User: This antibody Fv is designed against a PB1 domain-containing protein from Lactuca. How does it sit on its target?

Target: MPVWNLSEARGRMISEAEVRLQYGDHPTMFCMLLNHGRKFTDFPGRKYVNGKRHYVDLIDIETFCVHDIDDMMVKLGYIDENLHVEMYYHFRRPLCDLDFGLFALASDDDVRHLAKYVGQHKLIEVYTEHG

Starting design: VH: QVQLVQSGAEVKKPGSSVKVSCKASGGTLNTYDVSWVRQAPGQGLEYLGWIFVYAGNAKYNEKFKGRVTITADKSTSTAYMELSSLRSEDTAVYYCARTHPTNFDSPNDALYWGQGTMVTVSS VL: DVVMTQSPLSLPVTLGQPASISCRSSQSLLDDDGNNGLYWFQQRPGQSPRRLIYKGSDRDSGVPDRFSGSGSGTDFTLKISRVEAEDVGVYYCMQDSELQWTFGQGTKLEIK

Folding the sequences together gives this model.
């Protein structure tokens, strides 16, 4: 059973610096900032305007997979047993803009790529879009 | 229902140390923060620090850095606060509190307090 | 370091009358989403503290609606619309910036 937690209600938005204080130097645990409910605008000047944001706490990169994001989308009401919606996920390379820093998050290799940032960047931005 | 049960009252001499425990029953500490607060007789609340039990990471109020150590044992779901080099000014009730690590003010993760542990420092 | 200053420190109130407690922070407590990292706690005589208000204005579960919080940034107020005998105790504001708690000095509410 994954230990990660997507809260039904979000209190104040804690900063990346506060997330780093929380997780310290833990080698594998991190927090995800999940952006959902919208689509990116076109390149150049790509933006994710007016999307909703949730923190997902206690993610362990050693057990995390793309199916966990599908489960998050079920909890958020985007995926239903009787209503199939195609979902597309990207993560943002830390410190990069959305035009050039978005990478697909669809396979185990993509998760391995994301994993390279977890040690130094305890908060990783993930974006969802539906088709 | 979750309860935080703290160890019993202690009487200590100046210069010694005290270790107060805080154990969860009906729930767990393992995926939460445990914060420690004290209150001298007739005085206000004073923050000591916290531990994120799952990660083992602890941070302290700078005022107490060097004298306070906060630890936890995941197998027993118990947090500990140790205060060294005790002085009469450390006489207080010591409280633990469980909070969500990144969602402190979530209505779904109730804030629970221990009952308090009286520590008396006298010669 | 954030300094939290409460006033008044002593608040005698007649039963049924309103009460108001002020809290000021040395720094803005407003986050990027427009929420304030400001909390109000009640401590009844002989009891552990109890959270009443989070985000400056949201009541915690089970807190009567006669308690309300307001304010933003650096200036915050806790109000009790009609004080009851069970409201006797000490009230603290608190901030949690950088995951370090700082309490105000406390306001002792008594029935006169």
């Amino acid at each position: 059973m994954p230990v990660w937690n997507l809260s039904e209600a979000r209190g104040r938005m804690i900063s990346e610096a506060e997330v780093r204080l929380q997780y310290g130097d833990h080698p594998t645990m991190f927090c995800m900032l999940l952006n959902h409910g919208r689509k990116f605008t076109d390149f150049p000047g790509r933006k994710y305007v007016n999307g909703k944001r949730h923190y997902v706490d206690l993610i362990d990169i050693e057990t995390f997979c793309v199916h966990d994001i599908d489960d998050m989308m079920v909890k958020l009401g985007y995926i239903d047993e009787n209503l199939h919606v195609e979902m597309y996920y990207h993560f943002r390379r830390p410190l990069c803009d959305l035009d050039f820093g978005l990478f697909a998050l669809a396979s185990d290799d993509d998760v391995r790529h994301l994993a390279k940032y977890v040690g130094q960047h305890k908060l990783i931005e993930v974006y969802t879009e539906h088709g | 229902q979750v309860q935080l049960v703290q160890s019993g009252a202690e009487v200590k001499k100046p210069g010694s140390s005290v270790k107060v425990s805080c154990k969860a029953s009906g729930g767990t500490l393992n995926t939460y923060d445990v914060s420690w607060v004290r209150q001298a007789p007739g005085q206000g609340l004073e923050y000591l620090g916290w531990i994120f039990v799952y990660a083992g990471n602890a941070k302290y109020n700078e005022k107490f850095k060097g004298r306070v150590t906060i630890t936890a044992d995941k197998s027993t779901s118990t947090a500990y606060m140790e205060l060294s080099s005790l002085r009469s000014e450390d006489t207080a009730v010591y409280y633990c509190a469980r909070t969500h690590p990144t969602n402190f003010d979530s209505p779904n993760d109730a804030l629970y307090w221990g009952q308090g542990t009286m520590v008396t420092v006298s010669s | 370091d954030v300094v939290m200053t409460q006033s008044p420190l002593s608040l005698p109130v007649t039963l049924g009358q309103p009460a108001s407690i002020s809290c000021r922070s040395s720094q803005s407590l407003l986050d990027d989403d427009g929420n304030n990292g400001l909390y109000w706690f009640q401590q009844r005589p002989g009891q552990s503290p109890r959270r009443l208000i989070y985000k400056g204005s949201d009541r915690d579960s089970g807190v009567p609606d006669r308690f309300s919080g307001s304010g933003s940034g650096t200036d915050f107020t806790l109000k009790i619309s009609r004080v009851e005998a069970e409201d006797v105790g000490v009230y603290y504001c608190m901030q949690d910036s950088e995951l370090q708690w700082t309490f105000g000095q406390g306001t002792k509410l008594e029935i006169k």

Expert: All structures and effects on binding described here come from prediction, not from laboratory measurement. H: and L: mark the antibody's heavy and light chains, target residues have no prefix, and numbering is sequential along each chain.

The CDR-H2 aromatics H:Trp50, H:Phe52 and H:Tyr54 cover a largely hydrophobic patch formed by Leu21, Gln22, Tyr23, Met29 and Leu58. CDR-H3 follows the target loop from Arg10 to Ile14. The light chain supplies charge, with salt bridges from L:Asp96 to Arg12 and from L:Asp33 to Arg53. Each variant is compared with the parent, meaning the best design so far.

User: What does H:N57F+H:K59Q do?

Expert: Predicted affinity is far lower. In the parent's CDR-H2, H:Asn57 hydrogen-bonds to the Leu21 backbone, and H:Lys59 grazes the same residue. Phenylalanine cannot make that side-chain bond, which may matter. The variant has no reliable placement on the target, so its own contacts are unknown.

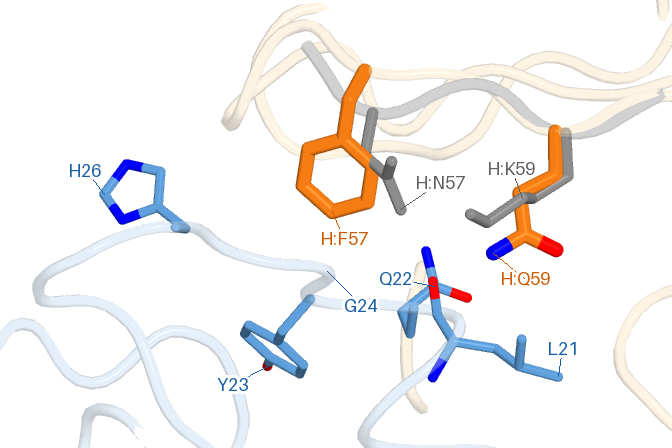
H:N57F+H:K59Q overlaid on the parent's pose near Leu21, Gln22 and Tyr23, with old side chains gray, new ones orange and target residues blue. Throughout, dashed lines are the polar contacts of just the one model drawn; the text goes by what most predictions agree on, which may be fewer bonds.

User: How about H:P101T+L:D33L?

Expert: It scores far below the parent. H:Pro101 in CDR-H3 rests against Gln22, while L:Asp33 in CDR-L1 meets Met13 and pairs with Arg53. The new pose is uncertain, but threonine could loosen the loop, and leucine removes a charge.

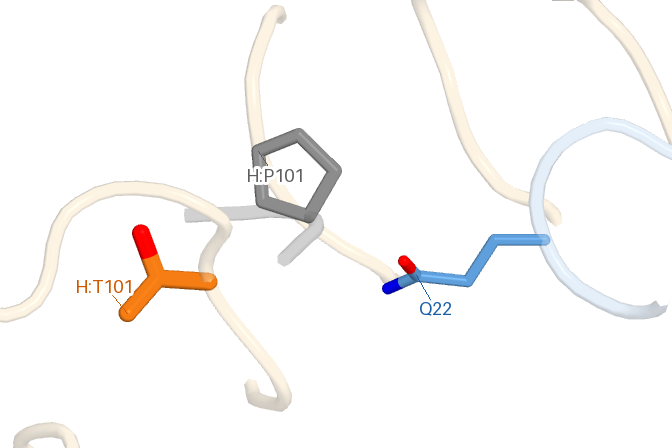
H:P101T beside the target's Gln22.

User: And H:T31F+H:N103D+H:D105T?

Expert: This gives much lower predicted affinity. Originally H:Thr31 contacts Leu58, H:Asn103 skims the loop around Gly11, and H:Asp105 hydrogen-bonds to the Arg12 backbone. Threonine may not reproduce that bond, though without a dependable structure no single edit can be blamed.

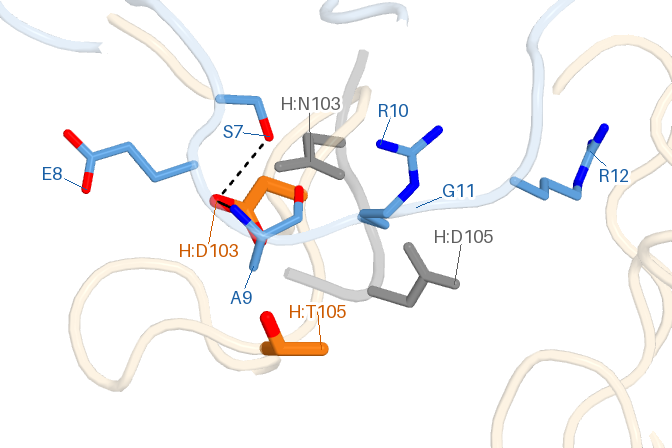
H:N103D+H:D105T along the target stretch from Ser7 to Arg12.

User: What happens with H:D105N+L:G37A?

Expert: The variant falls far below the parent. H:Asp105 lies against Gly11 and bonds to the backbone of Arg12, which L:Gly37 in CDR-L1 only brushes. Neutral asparagine may suit this arginine-bearing loop less well than aspartate, but the pose is unresolved and the two effects cannot be separated.

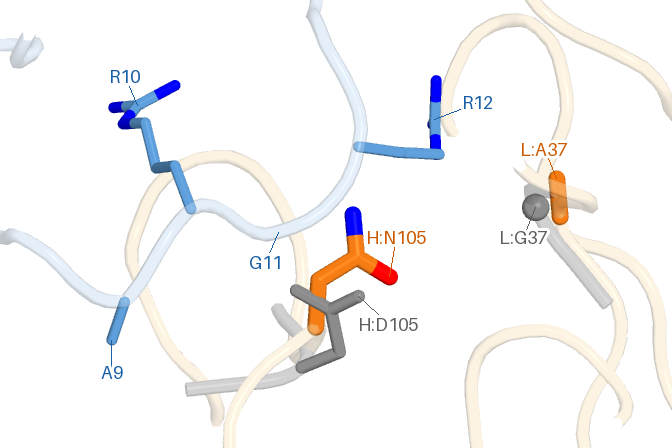
H:D105N+L:G37A near Arg10, Gly11 and Arg12.

User: How does H:F52S+L:E98I fare?

Expert: Its predicted affinity is far lower. The H:Phe52 ring sits among Gln22, Tyr23 and Leu58, and a small serine would probably leave a gap. L:Glu98 in CDR-L3 bonds to Glu18 through its own backbone, so that swap is harder to interpret, especially with no trustworthy pose.

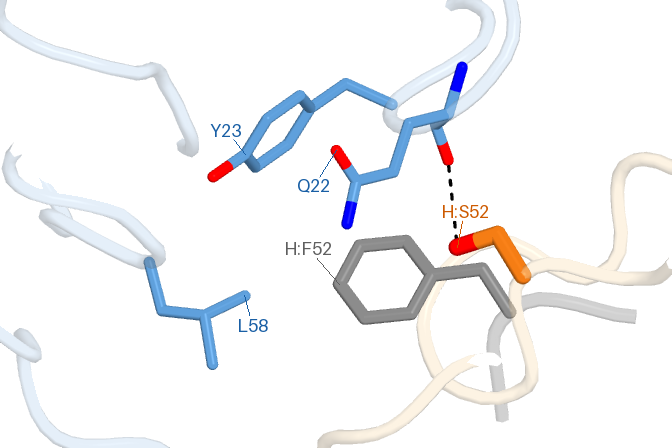
H:F52S among Gln22, Tyr23 and Leu58.

User: What about H:D33Y+L:G37P?

Expert: It scores far below the parent, and its placement is uncertain. H:Asp33 in CDR-H1 hydrogen-bonds to Gln22, and L:Gly37 lies at the edge of Arg12. Tyrosine may be too bulky for the first site, while proline could distort the backbone at the second.

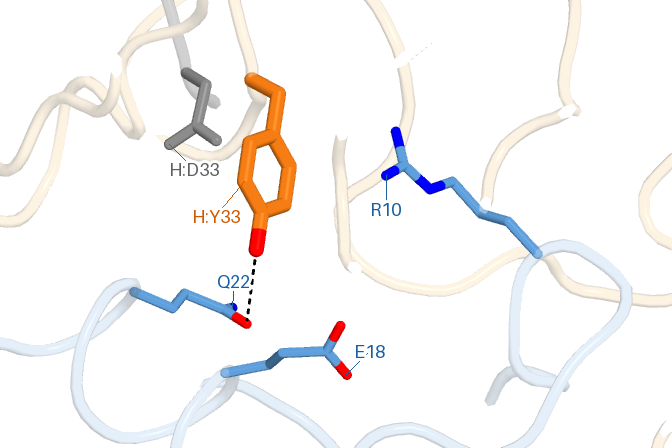
H:D33Y with Arg10, Glu18 and Gln22.

User: What comes of H:T31W+L:D33V+L:Y39T?

Expert: Predicted affinity is much lower. The edits put a large ring where H:Thr31 meets Leu58, remove the acid that pairs with Arg53, and shrink L:Tyr39 beside Arg12. Crowding or lost charge could contribute, but no settled structure shows which.

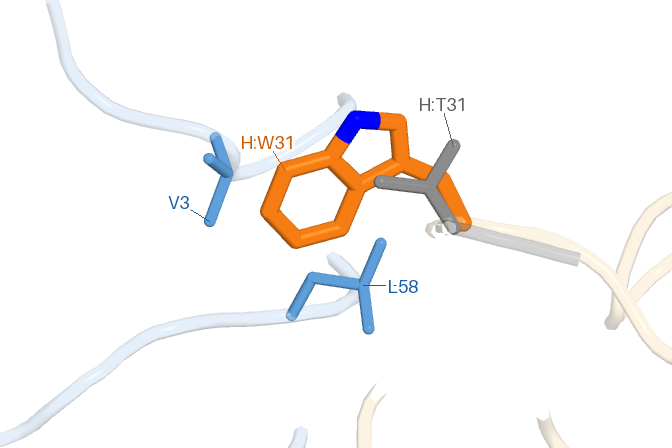
H:T31W overlaid on the parent's pose near Val3 and Leu58.

User: And H:T31F+L:E98F?

Expert: This pair lands far below the parent, with no credible pose. Aromatic rings replace the threonine against Leu58 and the glutamate whose backbone bonds to Glu18. Every variant with an aromatic in place of H:Thr31 fares poorly, suggesting limited room, although other edits always accompany it.

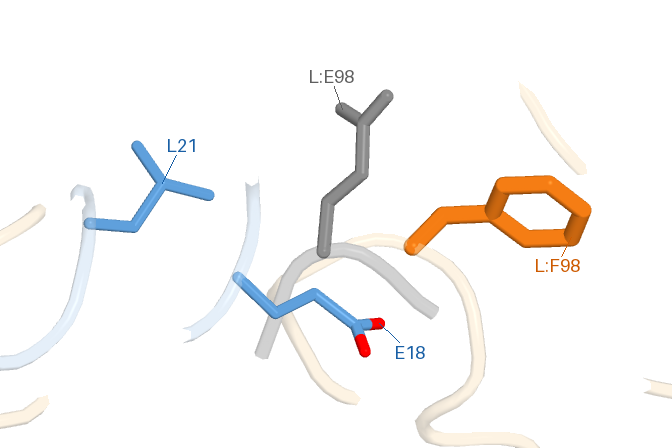
L:E98F overlaid on the parent's pose near Glu18 and Leu21.

User: What does H:N108F+L:Y39N+L:D96Q give?

Expert: Lower predicted affinity. In the parent, L:Asp96 in CDR-L3 holds Arg12 through a salt bridge and a backbone hydrogen bond, whereas H:Asn108 and L:Tyr39 only graze Glu8 and Arg12, respectively. Losing the charge pair is a plausible cause, though the new contacts cannot be read reliably.

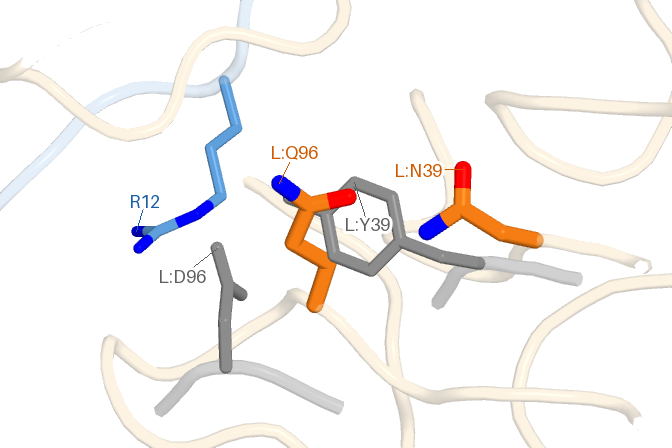
L:D96Q+L:Y39N around the target's Arg12.

User: How about H:Y54V+L:D96F+L:E98T?

Expert: It scores far below the parent. Valine may not reach Met29 as H:Tyr54 does, phenylalanine cannot form a salt bridge with Arg12, and threonine alters the residue bonded to Glu18. These are chemical inferences, since the variant's pose is unclear.

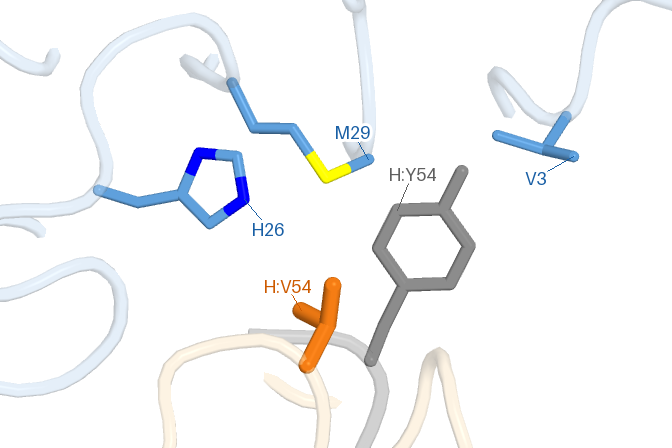
H:Y54V near Val3, His26 and Met29.

User: What happens with H:N103F+L:G37S?

Expert: Predicted affinity is far lower. H:Asn103 lightly touches Ser7, Ala9, Arg10 and Gly11, and L:Gly37 does the same to Arg12. Such faint contacts do not explain the size of the drop, and the variant offers no dependable pose.

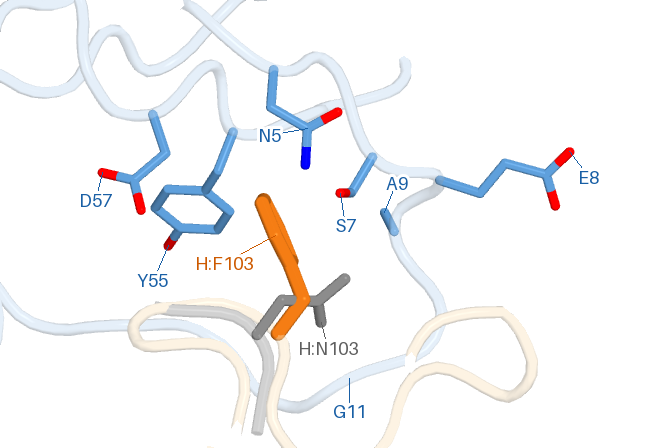
H:N103F near Asn5, Ser7, Gly11 and Asp57.

User: And H:A55L+L:G37A?

Expert: Predicted affinity is far higher, and this variant becomes the parent. Where H:Ala55 contacts His26, H:Leu55 reaches Tyr23 and Met29, and L:Ala37 now rests against Arg12. The pose shifts: H:Tyr54 gains Leu58, H:Asn57 moves its bond from the Leu21 backbone to that of Tyr23, and CDR-H3 loses contacts with Asn5 and Gln22.

Leucine plausibly fills out the hydrophobic patch. L:G37A also appears in the much poorer variant with H:D105N, so it does not ensure a gain, but neither edit is seen alone.

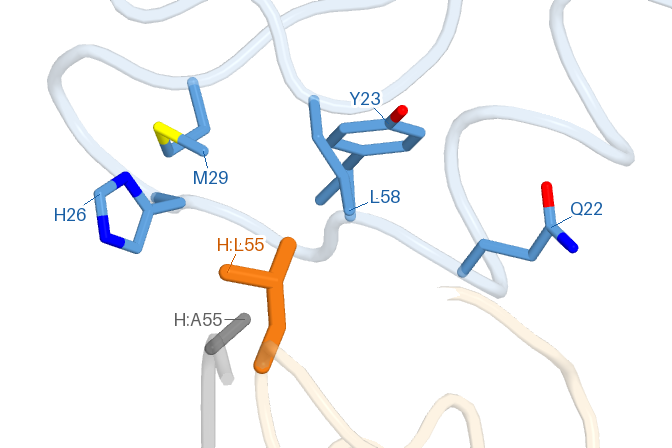
H:A55L among Tyr23, His26, Met29 and Leu58.

User: From that parent, what does H:D33G+L:A37L do?

Expert: It scores far below the parent. There, H:Asp33 pairs with Arg10 and hydrogen-bonds to Gln22, whereas glycine makes no lasting contact. L:Leu37 still meets Arg12, but the pose moves. Despite new contacts with Asn5, Ser7 and Gln22, H:Trp50 leaves Leu21 and L:Asp33 loses Arg53. A gap at one site or extra bulk at the other may unsettle the fit.

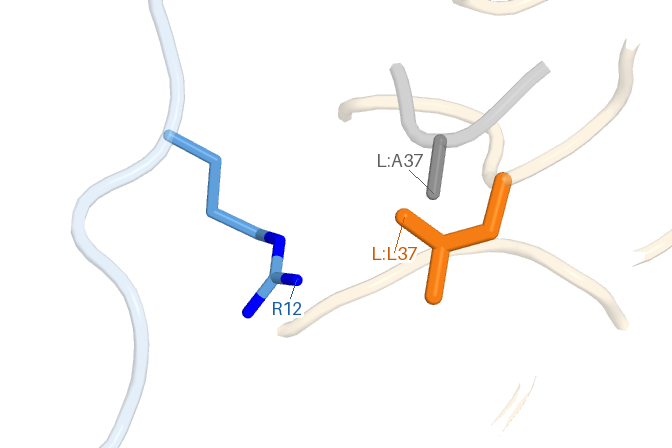
L:A37L beside the target's Arg12.

User: How does L:N35Q+L:L99I fare?

Expert: Its predicted affinity is lower. L:Gln35 just reaches Arg12, where the parent's asparagine has no stable contact, and L:Ile99 lies against Glu18 and Gln22 as leucine does. The contacts leave this decline unexplained.

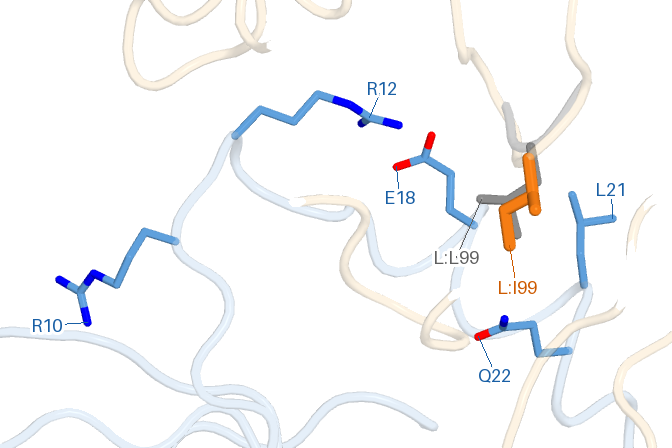
L:L99I near Glu18, Leu21 and Gln22.

User: What about H:F104P+L:S97L+L:L99F?

Expert: It scores above the parent, and all three edits carry forward. L:Phe99 keeps Glu18 and Gln22 and adds Ile14, while L:Leu97, like serine, only skims Arg12 and Glu18. H:Pro104 gives up phenylalanine's contacts with Leu6, Lys75 and Leu76 to sit lightly by Arg12 and Ile14.

In the shifted pose, H:His100 bonds to Asn5 and meets Ser7, and the H:Pro101 backbone bonds to Gln22. The larger CDR-L3 side chain and a stiffer CDR-H3 may both help.

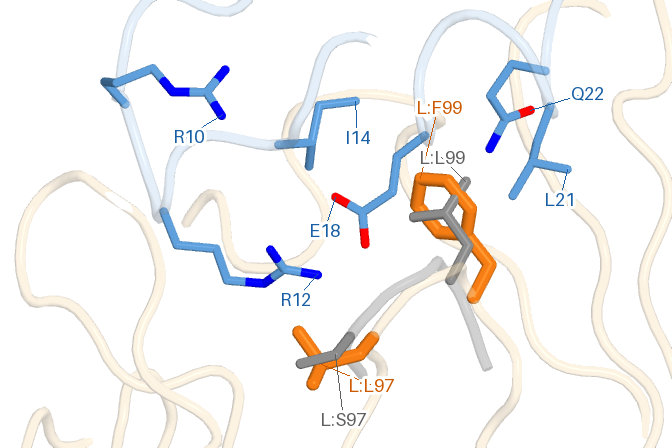
L:L99F+L:S97L near Arg12, Ile14, Glu18 and Gln22.

User: What comes of H:N57T+L:G56A?

Expert: Predicted affinity is far lower, so the parent stays. H:Asn57 bonds to the backbones of Gln22 and Tyr23, but threonine engages only Gln22. H:Tyr54 and H:Leu55 both lose Met29, and H:His100 loses its bond to Asn5. Neither L:Gly56 nor L:Ala56 holds a target contact, which points toward the heavy-chain edit without excluding an indirect effect from CDR-L2.

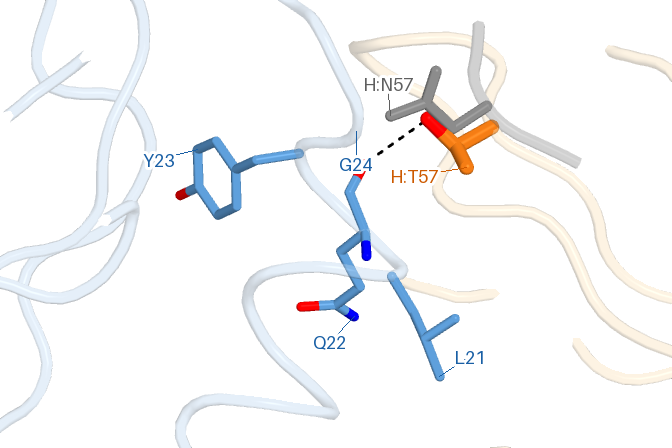
H:N57T beside Leu21, Gln22, Tyr23 and Gly24.

User: And H:D33I+L:F99W?

Expert: This variant has higher predicted affinity and becomes the parent. H:Ile33 gives up the hydrogen bond to Gln22 and merely brushes it. L:Trp99 lies against Glu18 and Leu21, where phenylalanine meets Ile14, Glu18 and Gln22.

Elsewhere, H:Thr102 gains a backbone-to-backbone bond with Ile14, and H:Asn103 contacts Gly11 and bonds to the Arg12 backbone. This closer fit of CDR-H3 may outweigh the contacts lost between H:Thr102 and Asp57, L:Asp33 and Met13, and L:Glu98 and Glu18. Neither edit can take the credit alone.

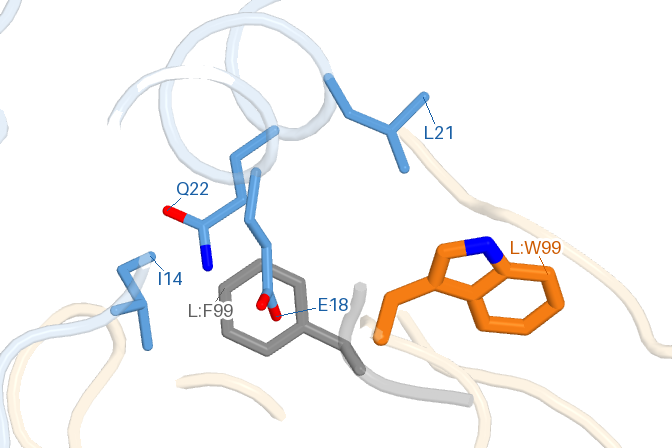
L:F99W among Ile14, Glu18, Leu21 and Gln22.

User: Which design is best overall?

Expert: The one carrying H:D33I+H:A55L+H:F104P+L:G37A+L:S97L+L:L99W. Its predicted affinity is far higher than the starting design's, and its interface is modelled with confidence.

Final design: VH: QVQLVQSGAEVKKPGSSVKVSCKASGGTLNTYIVSWVRQAPGQGLEYLGWIFVYLGNAKYNEKFKGRVTITADKSTSTAYMELSSLRSEDTAVYYCARTHPTNPDSPNDALYWGQGTMVTVSS VL: DVVMTQSPLSLPVTLGQPASISCRSSQSLLDDDGNNALYWFQQRPGQSPRRLIYKGSDRDSGVPDRFSGSGSGTDFTLKISRVEAEDVGVYYCMQDLEWQWTFGQGTKLEIK

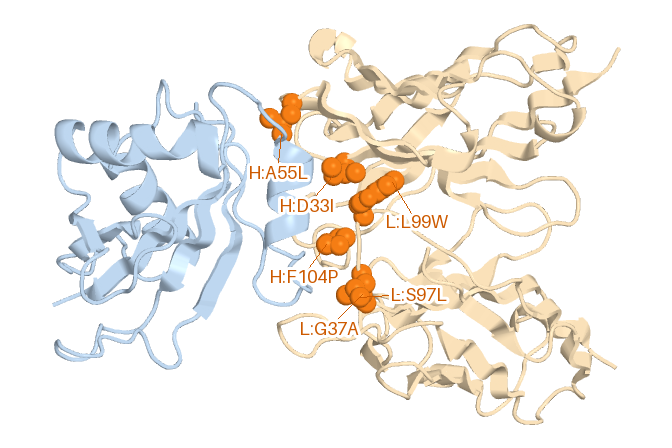
The whole final complex, with the target pale blue, the binder pale orange and side chains that differ from the start as orange spheres.

User: What does this target want from a binder?

Expert: The predictions favor broad hydrophobic cover of Leu21, Tyr23, Met29 and Leu58, supplied by aromatic H:Trp50, H:Phe52 and H:Tyr54 together with aliphatic H:Leu55. Beside them, H:Asn57 provides an amide for the target backbone, and a large aromatic such as L:Trp99 suits the helix at Glu18 and Leu21.

The loop around Arg12 calls for polar partners. H:Thr102, H:Asn103 and H:Asp105 hydrogen-bond to its backbone, with H:Pro104 against Ile14. The acids L:Asp31 and L:Asp96 pair with Arg12 itself, and small L:Ala37 fits alongside.

Because the edits come in groups, the cautions are inferences. The predictions disfavor shrinking the CDR-H2 aromatics, replacing H:Asn57 or H:Asn103, neutralizing H:Asp105, L:Asp33 or L:Asp96, and putting a large ring at H:Thr31. They also disfavor serine, proline or leucine in place of L:Ala37. Not every polar contact needs preserving: H:Asp33 gives way to isoleucine in the best design, although variants with glycine or tyrosine there score far below their parents.